The target is a PEGA domain-containing protein from unclassified Caudoviricetes, possibly a single domain of it: MLLQILPNPGGDPETFDLTFNVTDADGAVEGASVTVDNKTCTTGSAGCCTIKGVAKGEQTVVVSKTGYNDYSSSITVSANDTVSVVLTKG

The starting antibody Fv, with each chain numbered sequentially: VH: QVQLQESGPGLVKPSETLSLTCTVSGGSISSGGYHWGWIRQPPGKGLEWIGSIHTGGSTSYNPSLKSRVTISVDTSKNQFSLKMNSMTAADTAVYYCARLQRVIVLSPGSGDSFAAYYWGQGTLVTVSS VL: QSALTQPPSVSGAPGQRVAISCTGSSANIGAGYHVHWYQQLPRTAPKLLIYGNTVRASGVPDRFSGSQSGTSASLVITGLQPEDEADYFCQSDDLSLRALVFGTGTKVTVL

Predicted starting complex, target first:
């Protein structure tokens, strides 16, 4: 990740909240299941959902919905973040 | 809807410091884990990323400008700012503020990156004697 | 020397197809960084057009499409309209420069 998020000198929180914005080439993807750190949220009509309390460190993001390729990606979790996820159709 | 607006002087003398402020409305600068950036465009030319600041205060700077640039945030005013020292004629440009967001493509061989989802309207800064 | 190179201009008649290349390197697009595209209408701020190589931003017509292969990316406009006359910039991350980088820009002219 090119843009930096440096640790707090007084100690880092152990967990962070992640908001996901899930889209495909046609726009927002409603009803997608997002799983990170064994926690799941389902995207609403705007294609967004939030997972609270994601453990710091390397995490696997899995996003699935019928008609889309089930791929996963690794992300580094080190702060609260809003993450745009792009899906491709199968 | 988030909106961004640049403010500051339109004229700066050579060797002086540029100071610009971006005011954010329609959303809080301290929420969502976004990066708040400055991008400039010399008249009739392309775009150059200057640097950005994460909601938590961490900064990232273009190495070509880093020695002269400071970006800061004032959450109580919902603003972030650019200071650029030692201005020259080559620094004459339209200066934009922007909100940057992390993008992940869930497909084989892809990495992540940052895109500027929202831009201010820009402010022309001329460096002239 | 620019990290992302675009043709200076392309042109087409209304209804035609134009393509804009964005040629990068192993330090940026070839390292797996996504390509984003911006449209800049005359005397206005840039606007996000395509992100994540292929995804149209909100309100962008489906005649705009993006793709990426190897160290390069492409923006295609089909059914070209007079209002598409603008400057177009690609953008990615670059490991060598340690910066977000923009392409050299392409002026689209509608004949």
């Amino acid at each position: 990740m090119l843009l930096q998020i440096l640790p707090n000198p007084g100690g880092d929180p152990e967990t962070f909240d992640l908001t996901f914005n899930v889209t495909d080439a046609d726009g927002a993807v409603e009803g997608a299941s997002v799983t990170v750190d064994n926690k799941t949220c389902t995207t609403g009509s705007a294609g967004c959902c939030t997972i609270k309390g994601v453990a710091k460190g390397e995490q696997t993001v899995v996003v699935s919905k019928t008609g889309y390729n089930d791929y996963s990606s690794s992300i580094t979790v080190s702060a609260n973040d809003t993450v745009s996820v792009v899906l491709t159709k199968g | 809807q988030v909106q961004l607006q640049e403010s500051g002087p339109g004229l700066v003398k050579p060797s002086e410091t540029l100071s610009l402020t971006c005011t954010v409305s329609g959303g809080s600068i301290s929420s969502g884990g976004y990066h708040w950036g400055w991008i400039r465009q010399p008249p009739g030319k392309g775009l150059e990323w200057i640097g950005s600041i994460h909601t938590g205060g961490s900064t990232s700077y273009n190495p070509s400008l880093k020695s002269r640039v400071t970006i800061s945030v004032d959450t109580s005013k919902n603003q972030f700012s650019l200071k650029m020292n030692s201005m020259t004629a080559a620094d004459t440009a339209v200066y934009y503020c922007a909100r940057l967001q992390r993008v992940i493509v869930l497909s084989p061989g892809s990495g992540d990156s940052f895109a500027a989802y929202y831009w201010g309207q820009g402010t022309l800064v001329t460096v002239s004697s | 020397q620019s990290a992302l190179t675009q043709p200076p201009s392309v042109s087409g008649a209304p209804g035609q197809r134009v393509a804009i290349s964005c040629t990068g390197s192993s330090a940026n697009i070839g390292a797996g960084y996504h390509v984003h595209w911006y449209q800049q209408l005359p005397r206005t701020a840039p606007k996000l057009l395509i992100y994540g190589n292929t995804v149209r931003a909100s309100g962008v017509p489906d005649r705009f499409s993006g793709s990426q292969s190897g160290t390069s990316a492409s923006l295609v406009i089909t059914g070209l309209q007079p209002e598409d006359e603008a400057d177009y910039f690609c953008q990615s991350d670059d490991l060598s420069l340690r910066a977000l980088v923009f392409g050299t820009g392409t002026k689209v002219t509608v004949l």

All structures and binding outcomes described here were predicted by computation, and none was measured.

## VH G33L

The VH G33L mutation in CDR-H1 was predicted to be deleterious. Gly33 had lain just within reach of target Asn80, Asp81 and Thr82, and with leucine there the complex could not be modelled with confidence. A bulky side chain may not fit so close to the target, or the loop may need glycine's backbone freedom.

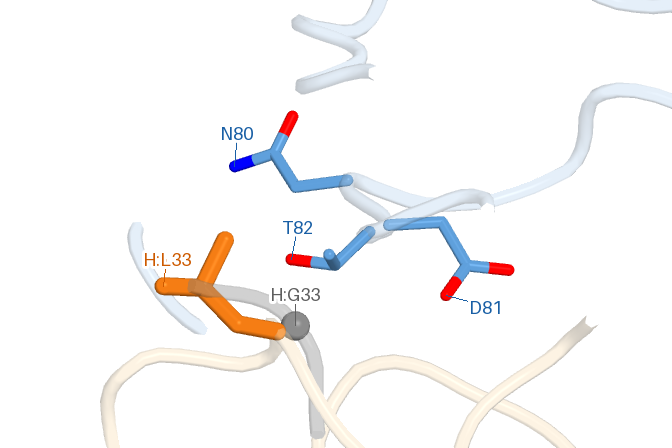
VH G33L beside target Asn80, Asp81 and Thr82, with the old side chain gray, the new one orange and target residues blue. In every panel, a dashed line is a polar contact in that particular model; the description keeps to bonds found in a majority of the models.

## VH Y34H

Computed binding was essentially unchanged by VH Y34H, also in CDR-H1. Histidine rested against target Thr82 as tyrosine had, suggesting that either ring would serve. VH Gln101 also reached Thr82, while a few contacts with the target's N-terminus disappeared. The parent sequence was kept.

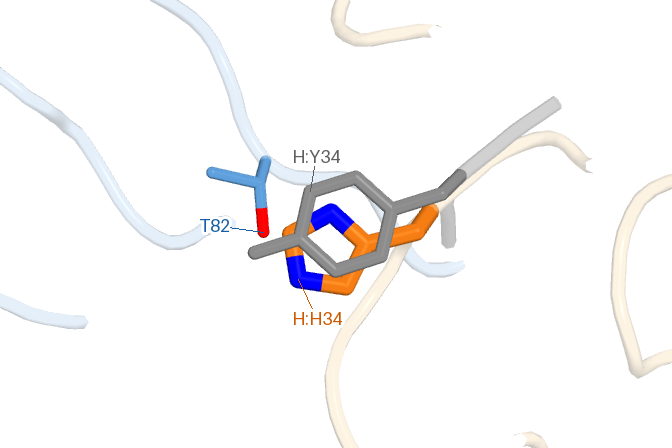
VH Y34H next to target Thr82.

## VH L106M

VH L106M, in CDR-H3, produced a large predicted gain and became the parent sequence. Leucine had packed against target Val63, Ser73, Val85 and Leu87, with its backbone hydrogen-bonded to that of Val86. Methionine kept all of this and also reached Val62, Tyr71 and Ser72. Its longer, flexible chain probably fitted this largely hydrophobic patch better than branched leucine did. Elsewhere, VH Arg102 traded target Met1 for Val83, and VL Arg56 lost its salt bridge to target Asp26.

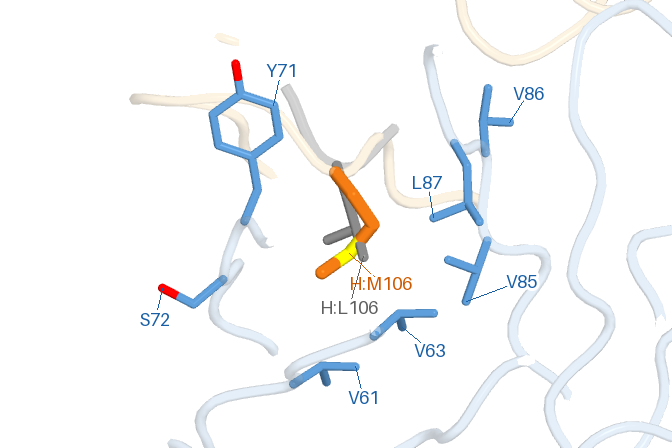
VH L106M among target Val61, Val63, Tyr71, Ser72, Val85, Val86 and Leu87.

## VH Y117A and VL R56Q

The pair VH Y117A/VL R56Q was predicted to be neutral and was not carried forward. In CDR-H3, Tyr117 had hydrogen-bonded to target Ser84, and in CDR-L2, Arg56 had bonded to the backbone of target Ala25. Neither replacement kept a steady contact. Such bonds may be worth little when water can satisfy the same groups.

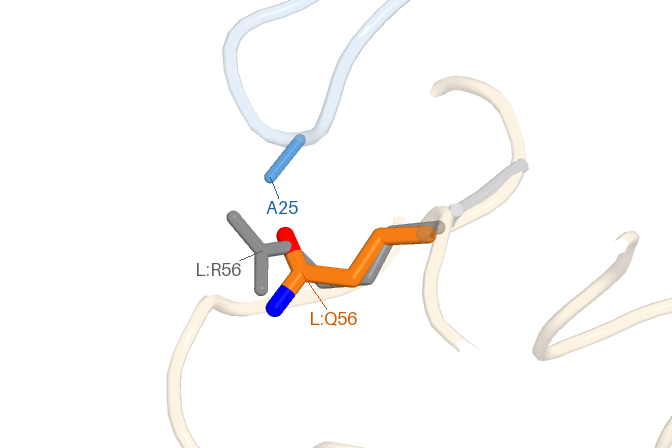
VL R56Q near target Ala25.

## VH I104Y

Computed binding went down sharply with VH I104Y. This CDR-H3 isoleucine had nestled among target Val61, Ile75, Val83 and Val85, while its backbone paired with Ser84 and Val86 like a β-strand. The tyrosine variant gave no reliable binding pose. A long, rigid ring with a polar tip was probably too much for that aliphatic pocket.

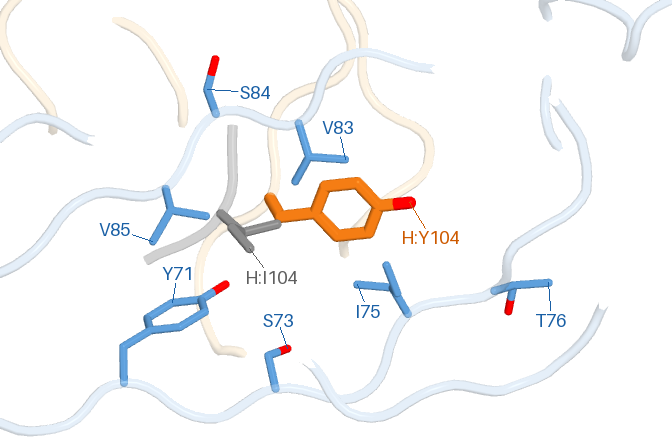
VH I104Y with target Tyr71, Ser73, Ile75, Thr76, Val83, Ser84 and Val85.

## VH H54N

With VH H54N in CDR-H2, the modelled interaction got much stronger, and this variant became the parent sequence. Histidine had leaned on target Ala79 and hydrogen-bonded to the backbone of Asn80, whereas asparagine only grazed Ser78 and Ala79. VH Gly32 also lost its backbone pairing with target Thr82, and VH Val103 eased away from target Ser84. These losses do not explain the gain, though a smaller residue might have relieved crowding against the target loop.

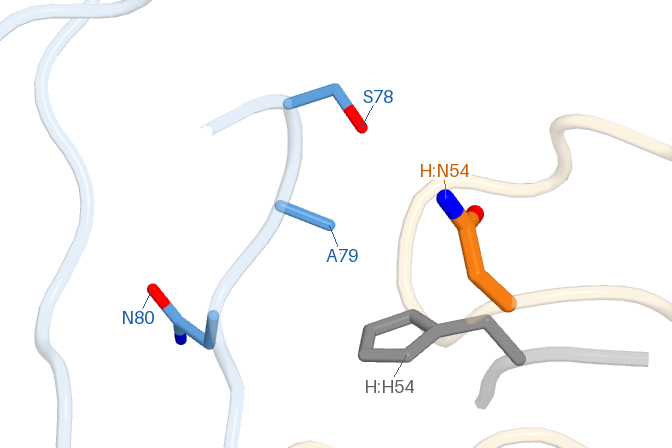
VH H54N beside target Ser78, Ala79 and Asn80.

## VL T54I/D93S

Together, VL T54I/D93S were predicted to be beneficial, and both entered the parent sequence. In CDR-L2, Thr54 had merely brushed target Val86; isoleucine packed against both Val86 and Ala25, and neighbouring VL Val55 gained target Thr23. Position 93, in CDR-L3, had no steady contact before or after. Added nonpolar contact is a plausible explanation, but neither mutation was tested alone, so the credit belongs to the pair.

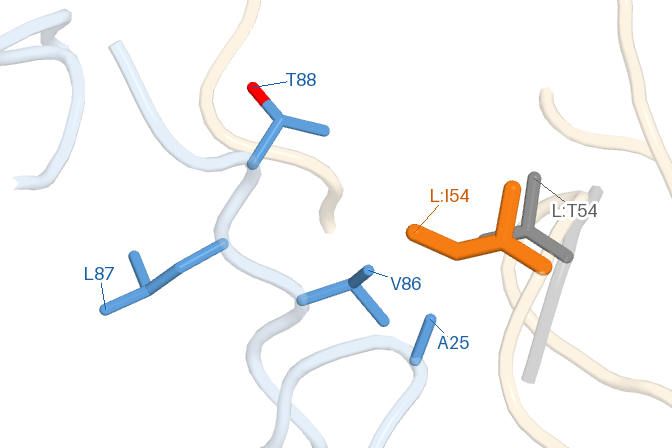
VL T54I with target Ala25, Val86, Leu87 and Thr88.

## VH V105I

VH V105I brought a large predicted loss. Valine, in the middle of the paired stretch of CDR-H3, had sat against target Val86. Isoleucine gave up that contact and its backbone hydrogen-bonded to target Tyr71, while VH Val103 settled against target Ser84. Even one extra carbon seemed hard to accommodate here.

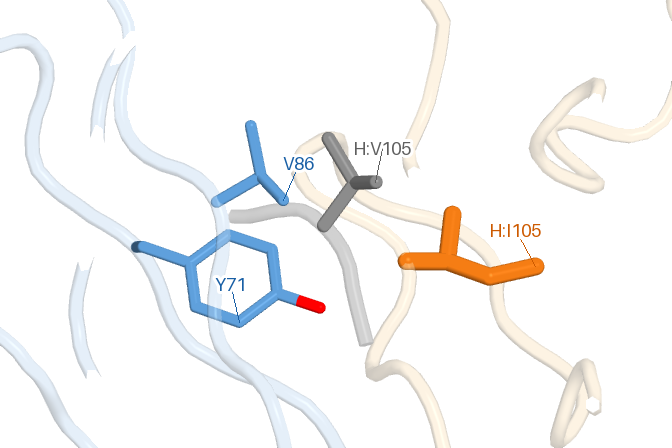
VH V105I with target Tyr71 and Val86.

## VH S107L/D112S

The modelled interaction held steady with VH S107L/D112S, both in CDR-H3, so the parent sequence stayed. Leucine skimmed target Tyr71, as serine had, and also Thr88. At position 112, a glancing contact with target Ser74 and Ile75 narrowed to Ile75. VH Ile104 lost its packing on Ile75. Both mutated positions appeared too peripheral to bury much surface.

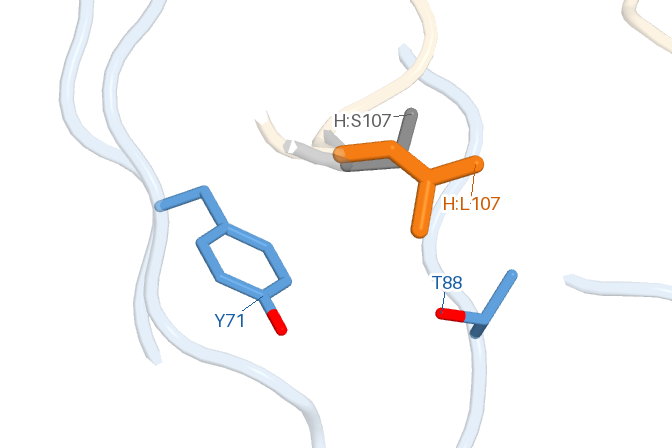
VH S107L near target Tyr71 and Thr88.

## VH D112S

On its own, VH D112S was predicted to be neutral and was left out. Serine, like aspartate, only brushed target Ser74 and Ile75, so the charge seemed dispensable. VH Ile104 again slipped off Ile75, suggesting that this particular contact mattered little.

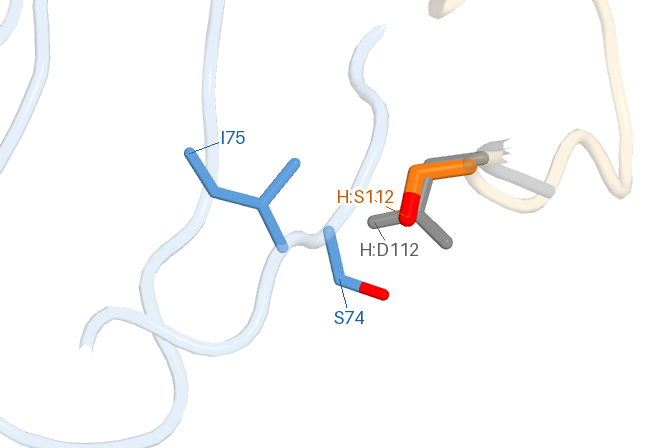
VH D112S near target Ser74 and Ile75.

## VL Y51M

The framework mutation VL Y51M made the modelled interaction weaker. Tyrosine had bridged two target strands, hydrogen-bonding to Thr23 and packing against Val86. Methionine did neither and lay against target Ser84, and VH Ile104 lost target Ile75. The site apparently suited a broad ring tipped with a hydroxyl, which a flexible nonpolar chain could not mimic.

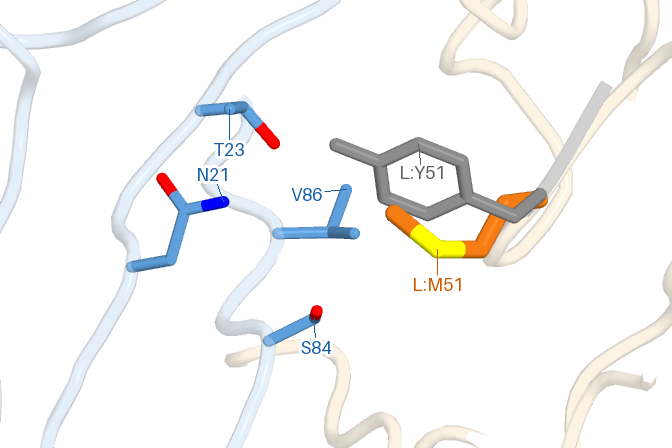
VL Y51M with target Asn21, Thr23, Ser84 and Val86.

## VH V103L

A large predicted loss followed VH V103L in CDR-H3. Valine had made only light contact with target Ser84 and Val86. Leucine packed against Ser84, but its neighbours paid: VH Arg102 left target Val83, VH Ile104 lost its backbone bond to Val86, and VH Val105 no longer packed on Val86. A new bond from the Val105 backbone to target Ser73 and the restored salt bridge from VL Arg56 to target Asp26 did not compensate. Leucine, larger and less inclined to form strands, probably disturbed the pairing.

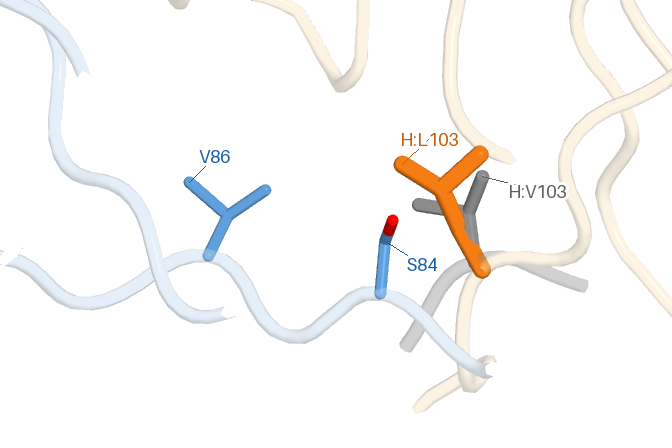
VH V103L with target Ser84 and Val86.

## VH R102S

Computed binding went down with VH R102S. This CDR-H3 arginine had formed a salt bridge with target Asp81 and a hydrogen bond to the backbone of Thr76. Serine kept the contact with target Val83 and the backbone pairing with Ser84, but lost both polar side-chain interactions. New hydrogen bonds from VH Asn54 and Thr55 to target Ser78 and Asn80, respectively, did not make up the difference. Arginine's reach and charge were probably what counted.

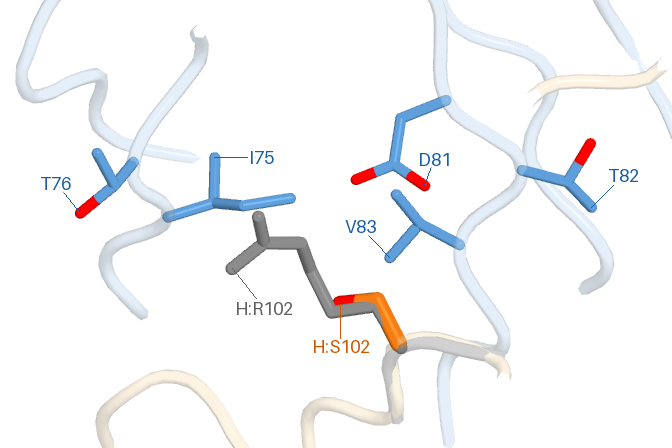
VH R102S with target Ile75, Thr76, Asp81, Thr82 and Val83.

## VH I104V

Shortening the side chain through VH I104V was predicted to be deleterious. Of isoleucine's partners, valine retained target Val83 but lost Val61, Ile75 and Val85, and its backbone paired with Ser84 but no longer with Val86. Taken with the tyrosine variant, this suggested a pocket that valine underfilled and an aromatic ring overfilled.

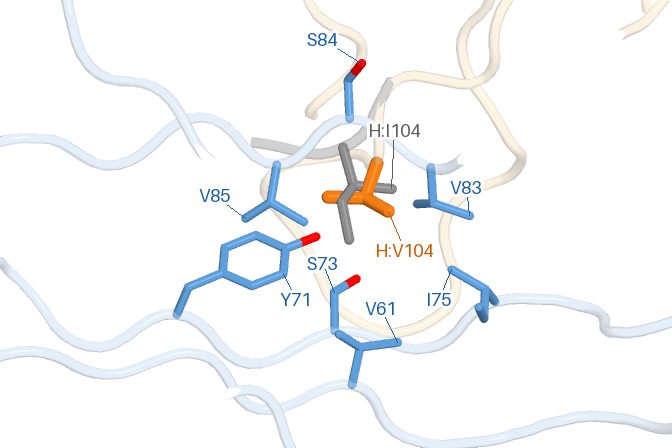
VH I104V among target Val61, Tyr71, Ser73, Ile75, Val83, Ser84 and Val85.

## VH V105I/D112S

The combination VH V105I/D112S gave a predicted loss. This time Ile105 stayed against target Val86, and Ser112 grazed target Ile75. VH Val103 again moved onto target Ser84, and VH Ile104 lost Ile75. Since D112S alone had been neutral, V105I was the likelier cause. Computed binding fell in both isoleucine variants whether or not the Val86 contact survived, pointing to a subtler problem of fit.

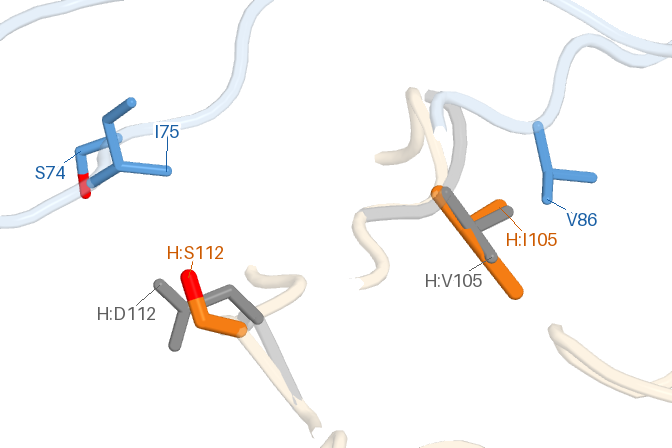
VH V105I/D112S with target Ser74, Ile75 and Val86.

## VH T55F

The modelled interaction got weaker with VH T55F in CDR-H2. Threonine had just reached target Asn80, while phenylalanine found no steady partner; VH Val103 gained contact with target Ser84. So small a change in contacts hardly accounts for the result, although this polar target loop probably offered little to a large hydrophobic ring.

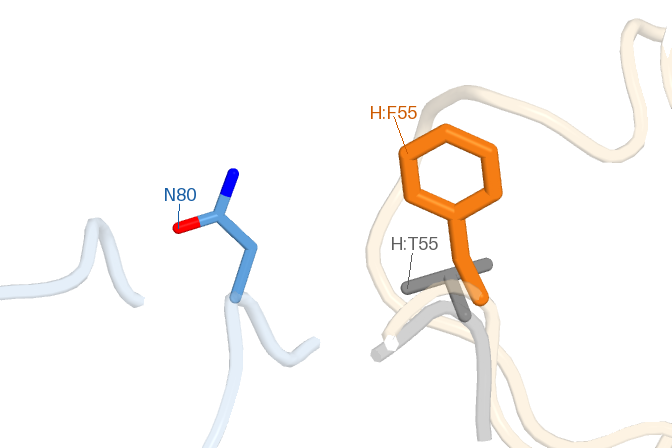
VH T55F near target Asn80.

## VH P108Y

VH P108Y was predicted to be strongly deleterious. This CDR-H3 proline had packed against target Tyr71, and tyrosine made no lasting contact. VH Met106 lost target Val62, Val63 and Ser73, while VH Ile104 shifted onto Tyr71 and VH Val103 onto target Ser84. Proline's rigidity may have shaped the loop so that methionine could sit properly.

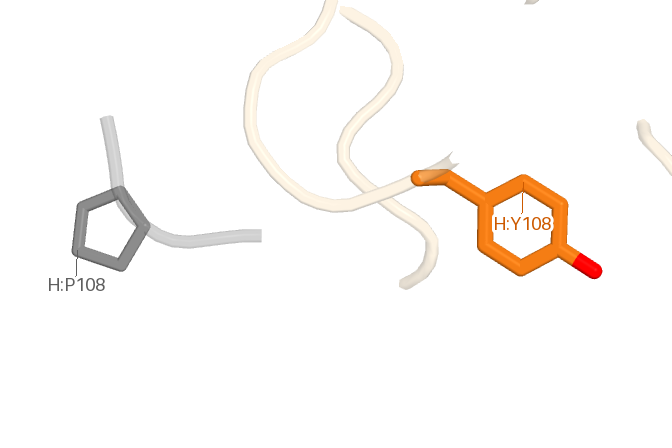
VH P108Y, with the old binder laid onto the new pose and no target residue close enough to draw.

## The resulting design

The best design carried VH H54N/L106M and VL T54I/D93S. Its modelled interaction was much stronger than the starting design's, and its interface was predicted with confidence.

Its sequence was: VH: QVQLQESGPGLVKPSETLSLTCTVSGGSISSGGYHWGWIRQPPGKGLEWIGSINTGGSTSYNPSLKSRVTISVDTSKNQFSLKMNSMTAADTAVYYCARLQRVIVMSPGSGDSFAAYYWGQGTLVTVSS VL: QSALTQPPSVSGAPGQRVAISCTGSSANIGAGYHVHWYQQLPRTAPKLLIYGNIVRASGVPDRFSGSQSGTSASLVITGLQPEDEADYFCQSSDLSLRALVFGTGTKVTVL

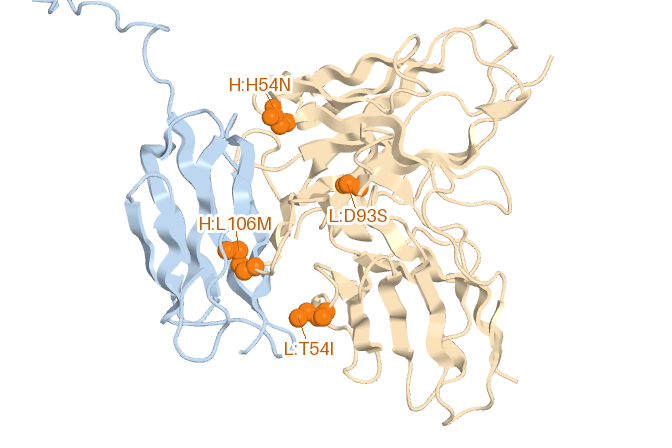
The final complex, with the target pale blue, the binder pale orange and side chains that differ from the start as orange spheres.

## What the predictions favored

The predictions favored a CDR-H3 that paired its backbone with target Ser84 and Val86 and fitted side chains into the adjoining hydrophobic surface. That meant isoleucine at VH 104, among target Val61, Ile75, Val83 and Val85, and methionine at VH 106, reaching toward Val63, Tyr71 and Leu87. Compact valines suited VH 103 and 105, proline suited VH 108, and a long, positive arginine at VH 102 matched target Asp81.

Around this core, the models preferred VL Tyr51 against target Thr23 and Val86, and VL Ile54 against Ala25 and Val86, the latter supported only together with VL Ser93. Near target residues 78–82 they favored modest side chains: VH Gly33, Asn54 and Thr55. VH 34, 107, 112 and 117 and VL 56 appeared tolerant of the mutations tried. The changes to avoid were added bulk at VH 33, 55, 103 or 105, resizing VH Ile104 in either direction, and giving up VH Arg102, VH Pro108 or VL Tyr51.